# Nanobody mutants against an MmcQ/YjbR family protein

The target is an MmcQ/YjbR family DNA-binding protein from Pseudomonadota, or possibly one domain of it.

Target sequence: MTFDEVRQIALAWRGVEDGTSYGTPALKVKGKLLARLREDGDTLVVKGVGPDERVWLIESAPDVYYVTDHYVGWPIVLVRLSAAHPDAVKNLLLREWRAIVPAKWRDDAARGAN

Starting nanobody: QWQLVESGGGLVQAGGSLRLSCTASGFTVSTWSMGWYRQTAGNEREWVAFISRTGNTYYADSVEGRFTISRDNAKNTVYLQMNSLKPEDTAVYYCAALSVDRGTGLTKRYWGQGTPVTVSS

Predicted complex (target, then binder):
């Protein structure tokens, strides 16, 4: 998948906006980073991934998931979008969106329930 | 029907050692990634250790150097050797089998029943 496809998925969720982070495209909600594209144009920085889940993802799909020394101390996994399944990326980002937003917004997770 | 059963928990003095066992039935431990978790009252389960299908091992920072995960395929069992135990290691310890959902790419944990460990000062 591409970052533009990531944008189309996540911009449908309440409060998600385009932005930049460290000079690259990013998605934010309530001023907090949801995801950002690395300078290689293919790697997504995904938050809310604990050290156990990160190990699982990398062991299960090392062509998709990785981490660098810079990120090891953070709850982050790096995702190669060109190799990633869209549903996996969507589910990881939706989980982080739910962790960021007020509980009232989680009831609106389907967007268009209004 | 598959099952994970933990054993080997108990009361131990600080500085002591315990070995936890996790025996699987209904599936083969070598075909799954396996992990150990622990939980204190009122908190979420905390990851402790992980052994991959290929035998690579990984540890949480809080236990690295003190705990060792291993697998005995002949006994269909995963172990957690816990050395230099501290009161902070007091928890219920759970074994887990770990999978990736091929349809969604998400990981899932399948839990045992747990074995309690108490480390006294």
């Amino acid at each position: 998948m591409t970052f533009d496809e990531v944008r189309q998925i996540a911009l449908a969720w309440r409060g998600v906006e385009d932005g930049t982070s460290y000079g690259t495209p990013a998605l934010k909600v309530k001023g907090k980073l949801l995801a950002r594209l690395r300078e290689d144009g293919d790697t997504l920085v995904v938050k809310g991934v604990g050290p156990d889940e990160r190990v699982w993802l990398i062991e299960s799909a090392p062509d998709v998931y990785y981490v660098t020394d810079h990120y090891v101390g953070w709850p982050i996994v790096l995702v190669r979008l060109s190799a990633a399944h869209p549903d996996a990326v969507k589910n990881l980002l939706l989980r982080e969106w739910r962790a960021i937003v007020p509980a009232k917004w989680r009831d609106d997770a389907a967007r268009g329930a209004n | 029907q598959w099952q994970l059963v933990e054993s080997g928990g108990g009361l131990v003095q600080a500085g002591g050692s315990l070995r936890l066992s996790c025996t699987a039935s209904g599936f083969t431990v070598s075909t799954w990634s396996m992990g150990w978790y622990r939980q204190t009252a009122g908190n979420e389960r905390e990851w402790v250790a992980f052994i991959s299908r290929t035998g690579n091992t990984y540890y949480a920072d809080s236990v690295e150097g003190r705990f060792t995960i291993s697998r005995d395929n002949a006994k269909n069992t995963v172990y957690l050797q816990m050395n230099s135990l501290k009161p902070e290691d007091t928890a219920v310890y759970y074994c887990a089998a770990l999978s990736v959902d091929r349809g969604t790419g998400l990981t899932k944990r399948y839990w045992g029943q747990g074995t309690p460990v108490t480390v006294s000062s």

The site is mostly helical. One stretch of the target mixes acidic D52, E53 and E59 with nonpolar P51, V55, W56 and L57, while a second presents A88, N91, L92 and R95. Target Y65 and H85 lie in loops.

Numbering runs sequentially along each chain, without an antibody scheme, and residues belong to the binder unless marked as the target's. All structures and binding effects here are computed rather than measured. Each mutant is built on, and compared with, the reference: the best design so far.

## F50S, T54R and L98I

When F50S, T54R and L98I are applied, binding should weaken. In CDR2, F50 lies against target V55, W56 and E59, and T54 grazes target E59; L98 in CDR3 meets target W56. Trading an aromatic ring for serine plausibly costs nonpolar packing, but the mutant has no reliable pose and the three effects cannot be separated.

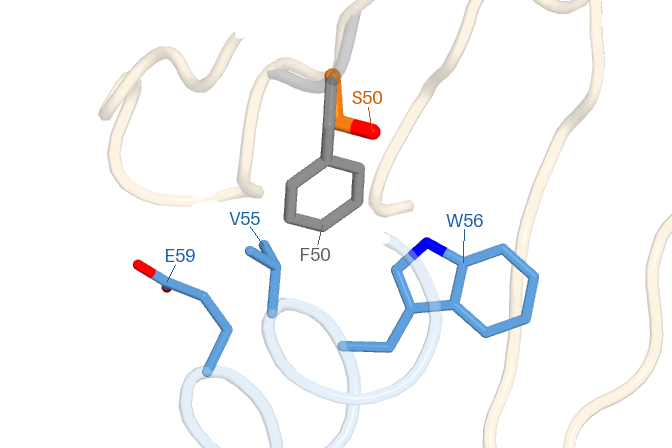
F50S on the reference pose near target V55, W56 and E59, with the old side chain gray, the new one orange and target residues blue. Dashes in these pictures mark polar contacts in a single prediction; the description keeps to bonds found in a majority of the models.

## L106E, K108S and R109Y

Swap in L106E, K108S and R109Y, and the nanobody ends up a weaker predicted binder. In CDR3, L106 rests on target N91, K108 skims target W56, and R109 forms a salt bridge with target D52. The new contacts are uncertain, but removing two positive charges and adding a negative one probably suits this acidic site poorly.

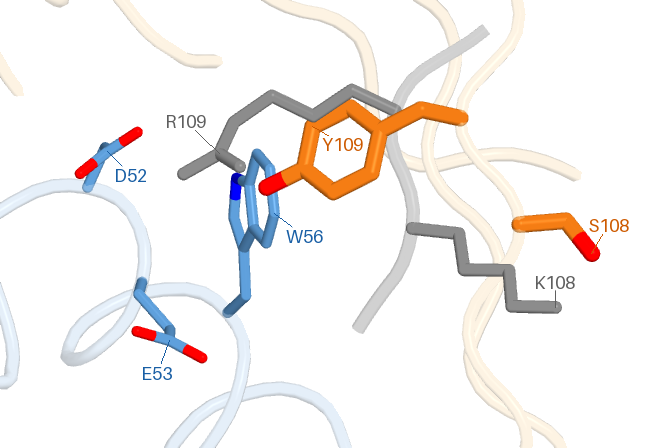
R109Y and K108S on the reference pose, with target D52, E53 and W56.

## W32A, T54S and R102P

With W32A, T54S and R102P, the modelled hold on the target tightens greatly. S54 hydrogen-bonds to target E59, which threonine only grazes. In CDR1, A32 brushes target W56 where tryptophan has no steady contact, and CDR3 position 102 has no steady partner before or after.

The pose shifts: F50 leaves target W56 and gains target P51 and D52, R53 bonds to the backbone of target W56, and Y58 loses its bond to target E59. Less bulk and a stiffer loop may let the binder settle differently, though no single mutation can take the credit. All three carry forward into the new reference.

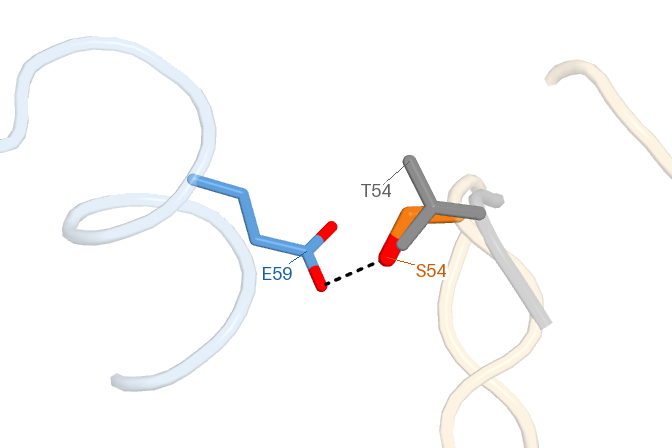
T54S beside target E59, with the old binder laid onto the new pose.

## S52D

After S52D, the binder is predicted to hold on far more loosely than the reference. S52 in CDR2 hydrogen-bonds to target E59. The mutant cannot be placed with confidence, but aspartate would replace a hydrogen-bond donor with a negative charge beside another, so repulsion is a likely cause.

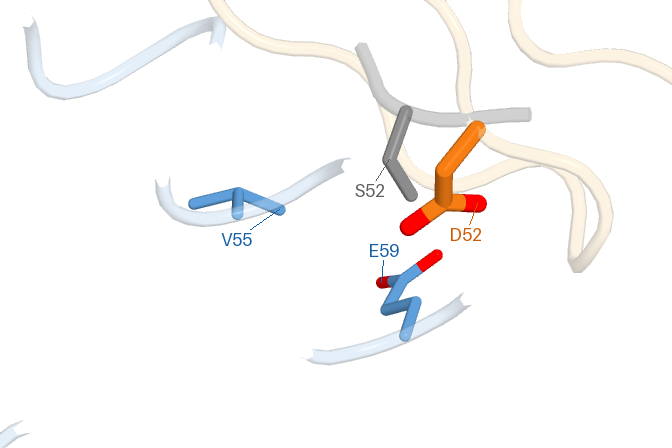
S52D with target V55 and E59.

## R109T

When R109T is applied, binding should weaken sharply. R109 pairs with target D52, and short, neutral threonine cannot reproduce that salt bridge. No dependable pose emerges, but this single mutation suggests that arginine's reach and charge matter.

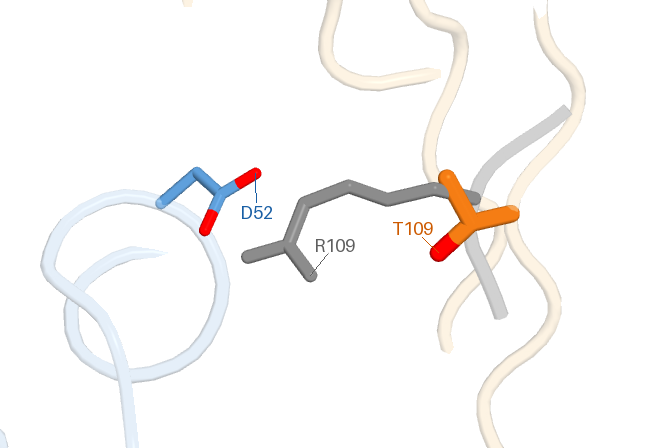
R109T on the reference pose, with target D52.

## T31S, S54T and S99R

Swap in T31S, S54T and S99R, and expect a much weaker binder. T31 in CDR1 and S99 in CDR3 lightly touch target W56, while S54 bonds to target E59. Restoring threonine may disturb that bond, and arginine may crowd the tryptophan, but without a trustworthy pose both remain guesses.

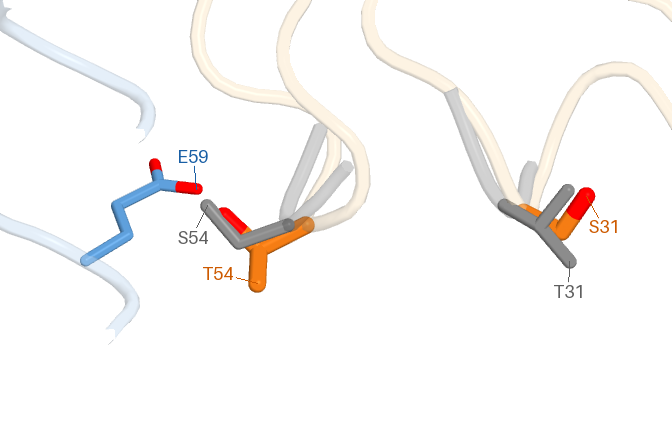
S54T and T31S on the reference pose, with target E59.

## S54N, S99W and T107F

With S54N, S99W and T107F, the predicted hold loosens. T107 in CDR3 hydrogen-bonds to target E53; in a shifted pose, F107 instead lies against target L57 and L92. N54 only grazes target E59, and W99 finds no steady partner. The new nonpolar packing apparently fails to repay the lost hydrogen bonds.

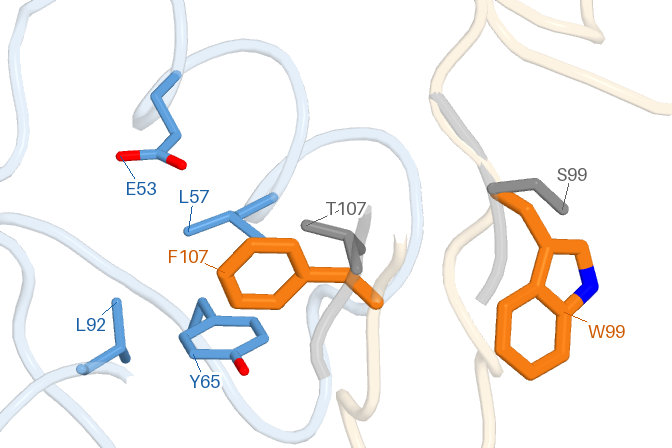
T107F and S99W with target E53, L57, Y65 and L92, the old binder laid onto the new pose.

## N56Y, T104N and L106Q

After N56Y, T104N and L106Q, the binder is expected to grip much more loosely than the reference. Beforehand, N56 in CDR2 skims target E59, T104 in CDR3 makes a backbone hydrogen bond to target N91, and L106 nestles against target N91, L92 and R95. The pose shifts and none of the replacements keeps a steady contact, suggesting that CDR3 lets go of this helix.

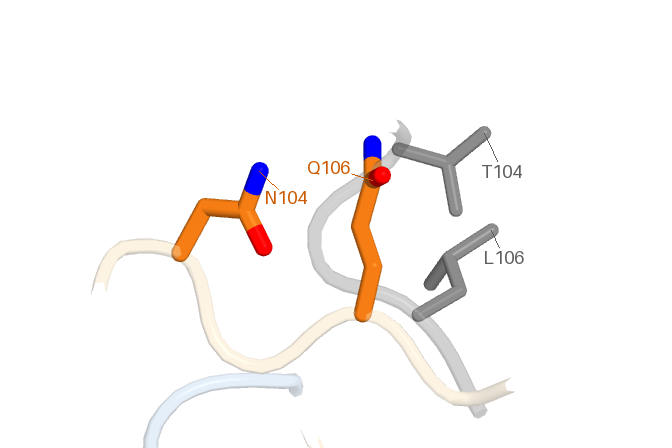
L106Q and T104N, with the old binder laid onto the new pose.

## L98W

When L98W is applied, binding should weaken greatly. L98 fits against target D52, E53 and W56. Tryptophan is also hydrophobic but probably too large for that space, although the mutant's placement is unresolved.

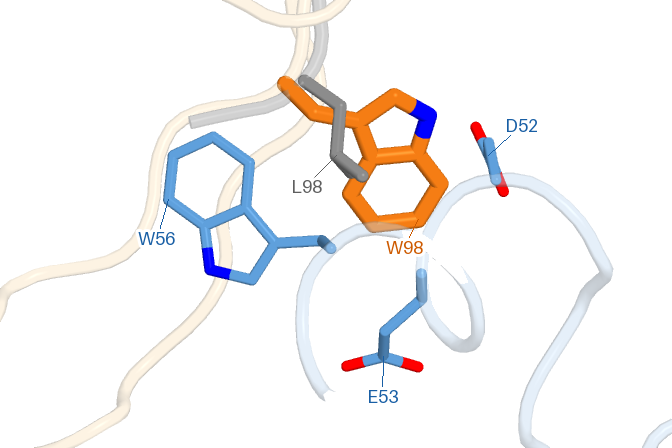
L98W on the reference pose, with target D52, E53 and W56.

## S33L, L106E and T107V

Swap in S33L, L106E and T107V, and predicted binding ends up far weaker. No reliable pose is available, so we reason from the reference. Valine lacks the hydroxyl that T107 offers target E53, glutamate puts charge where L106 packs, and leucine enlarges CDR1 position 33 beside target D52 and W56. Any of these could contribute.

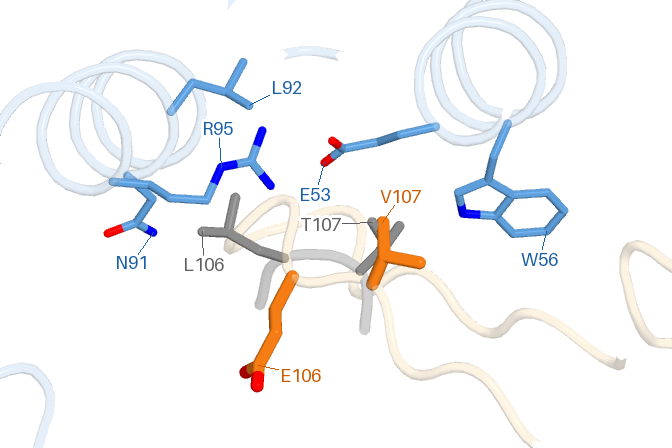
T107V and L106E with target E53, W56, N91, L92 and R95.

## Y58I

With Y58I, the computed hold loosens markedly. Y58 in CDR2 covers target V55. The new contacts are unknown, but shorter, branched isoleucine may be unable to supply the reach and flat face of the ring.

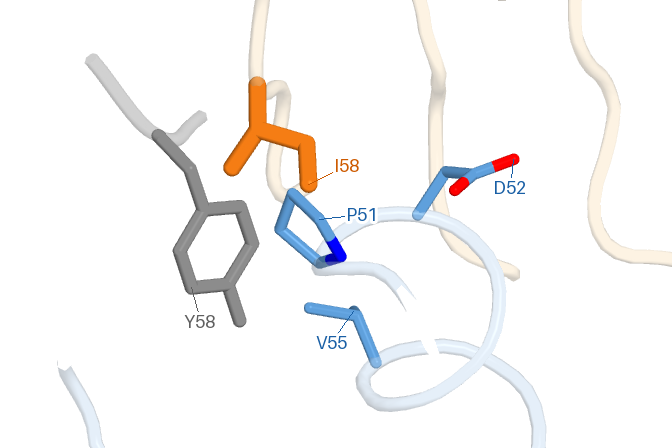
Y58I with target P51, D52 and V55.

## L106E, T107L and R109Y

After L106E, T107L and R109Y, the binder should hold on far more loosely than the reference. These mutations remove the hydroxyl facing target E53, the positive charge facing target D52 and the leucine against target N91, L92 and R95. The pose is uncertain, but CDR3 plausibly loses several supports at once.

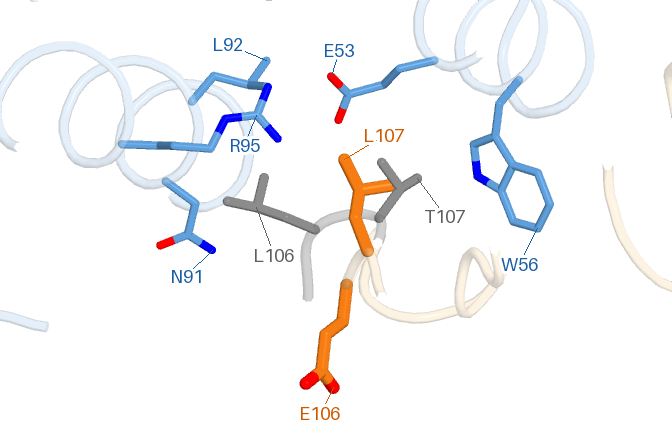
T107L and L106E on the reference pose, with target E53, W56, N91, L92 and R95.

## T31F, R53L and S54N

When T31F, R53L and S54N are applied, binding should weaken. In CDR2, L53 still lies against target W56 but loses arginine's hydrogen bonds to that residue's backbone and to target S60. F31 remains marginal, and N54 here keeps the bond to target E59. The lost arginine bonds are a reasonable explanation, though L106 and T107 also shed some packing.

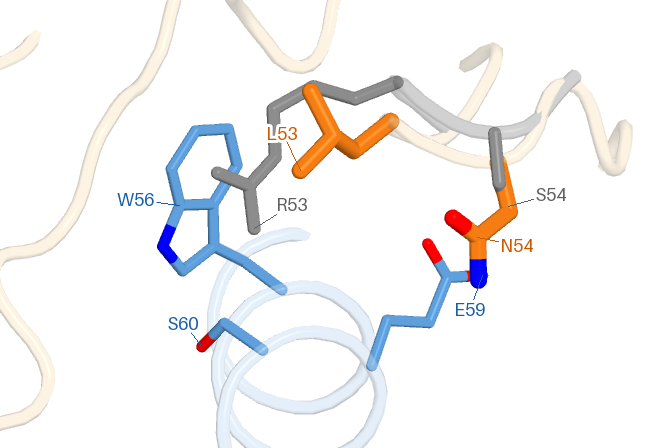
R53L and S54N with target W56, E59 and S60.

## G103S

Swap in G103S and the nanobody ends up a stronger predicted binder. Glycine at this CDR3 position has no steady contact, whereas serine rests on target H85 and forms a backbone-to-backbone hydrogen bond with target A88. Being less flexible, serine may steady the loop.

Elsewhere, S33 and S99 gain packing against target W56, and V100 against target E53, while L106 leaves target L92 and R95 and T107 leaves target W56. G103S carries forward into the reference.

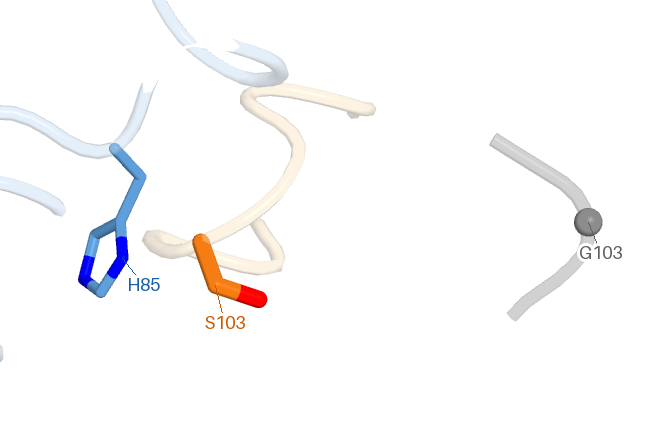
G103S beside target H85, with the old binder laid onto the new pose.

## S99L

With S99L, the modelled hold loosens greatly. Both side chains lie against target W56, but V100 loses its packing with target E53, and S103 with target H85. The local contact does not explain the drop; the extra bulk may displace the neighbouring loop.

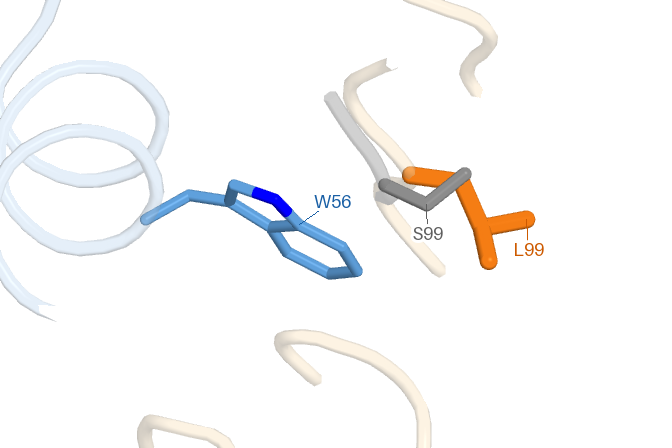
S99L with target W56.

## R53M, S103Y and R109Q

After R53M, S103Y and R109Q, the binder is predicted to hold on much more loosely than the reference. Y103 preserves serine's contacts with target H85 and A88. M53 stays against target W56 but loses the bond to target S60, and Q109 scarcely reaches target D52. The missing salt bridge is a likely contributor, consistent with R109T.

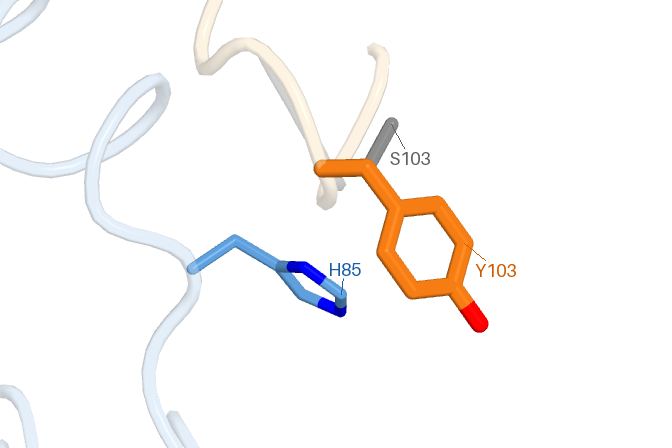
S103Y with target H85.

## R53A, S103T and R109Y

When R53A, S103T and R109Y are applied, binding should weaken severely. The arginines serving target W56, S60 and D52 are gone, and threonine adds a branch near target H85. Losing both positive charges may well dominate, but there is no firm pose to check.

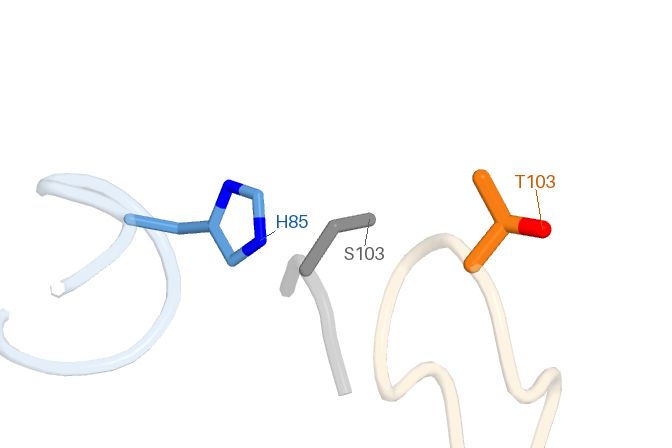
S103T on the reference pose, with target H85.

## S52R

Swap in S52R and the expected result is a far weaker binder, with no well-defined pose. Arginine complements the charge of target E59, yet it is much larger than the serine bonded there. Since aspartate also fares badly, this position probably depends on a small hydrogen-bond donor.

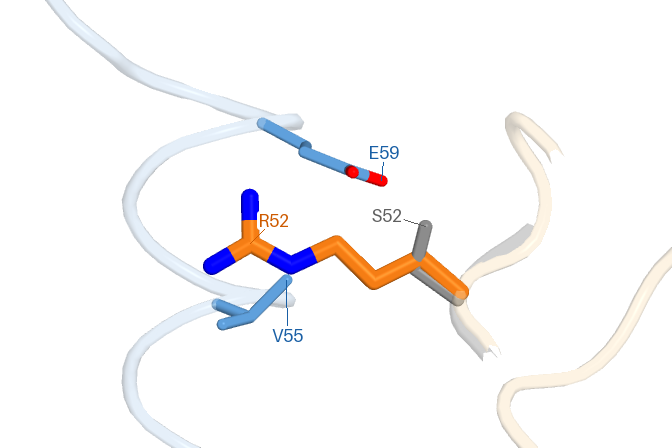
S52R on the reference pose, with target V55 and E59.

## What the target wants from a binder

The best design overall is the G103S mutant, which also carries W32A, T54S and R102P. It has a confidently modelled interface and is predicted to bind far better than the start.

Final sequence: QWQLVESGGGLVQAGGSLRLSCTASGFTVSTASMGWYRQTAGNEREWVAFISRSGNTYYADSVEGRFTISRDNAKNTVYLQMNSLKPEDTAVYYCAALSVDPSTGLTKRYWGQGTPVTVSS

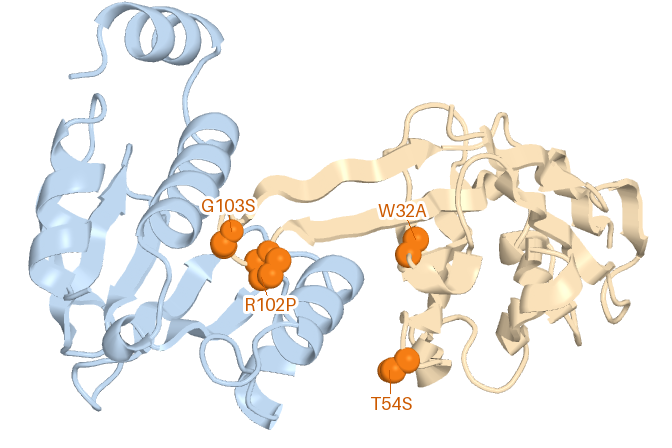
The whole final complex, with the target pale blue, the binder pale orange and side chains that differ from the start as orange spheres.

The predictions favor a polar partner for each acid in the target's W56 helix. Target D52 takes a salt bridge from R109 and a hydrogen bond from framework Y37, target E53 pairs with T107, and target E59 with the small hydroxyl side chains of S52 and S54.

They also favor closely fitted packing. Aromatic W47, F50 and Y58 cover the patch around target P51 and V55. L98, V100 and R53 surround target W56 alongside small S33 and S99, with R53 also bonding to target S60. Further along CDR3, P102 meets target S60 and Y65, S103 meets target H85 and A88, and T104 and L106 meet target N91.

Single mutations give the clearest support for serine at binder positions 52, 99 and 103, tyrosine at 58, leucine at 98 and arginine at 109. The predictions argue against extra bulk at 52, 98 or 99, a negative charge facing target E59, and giving up hydrogen bonds or the salt bridge for more hydrophobic surface.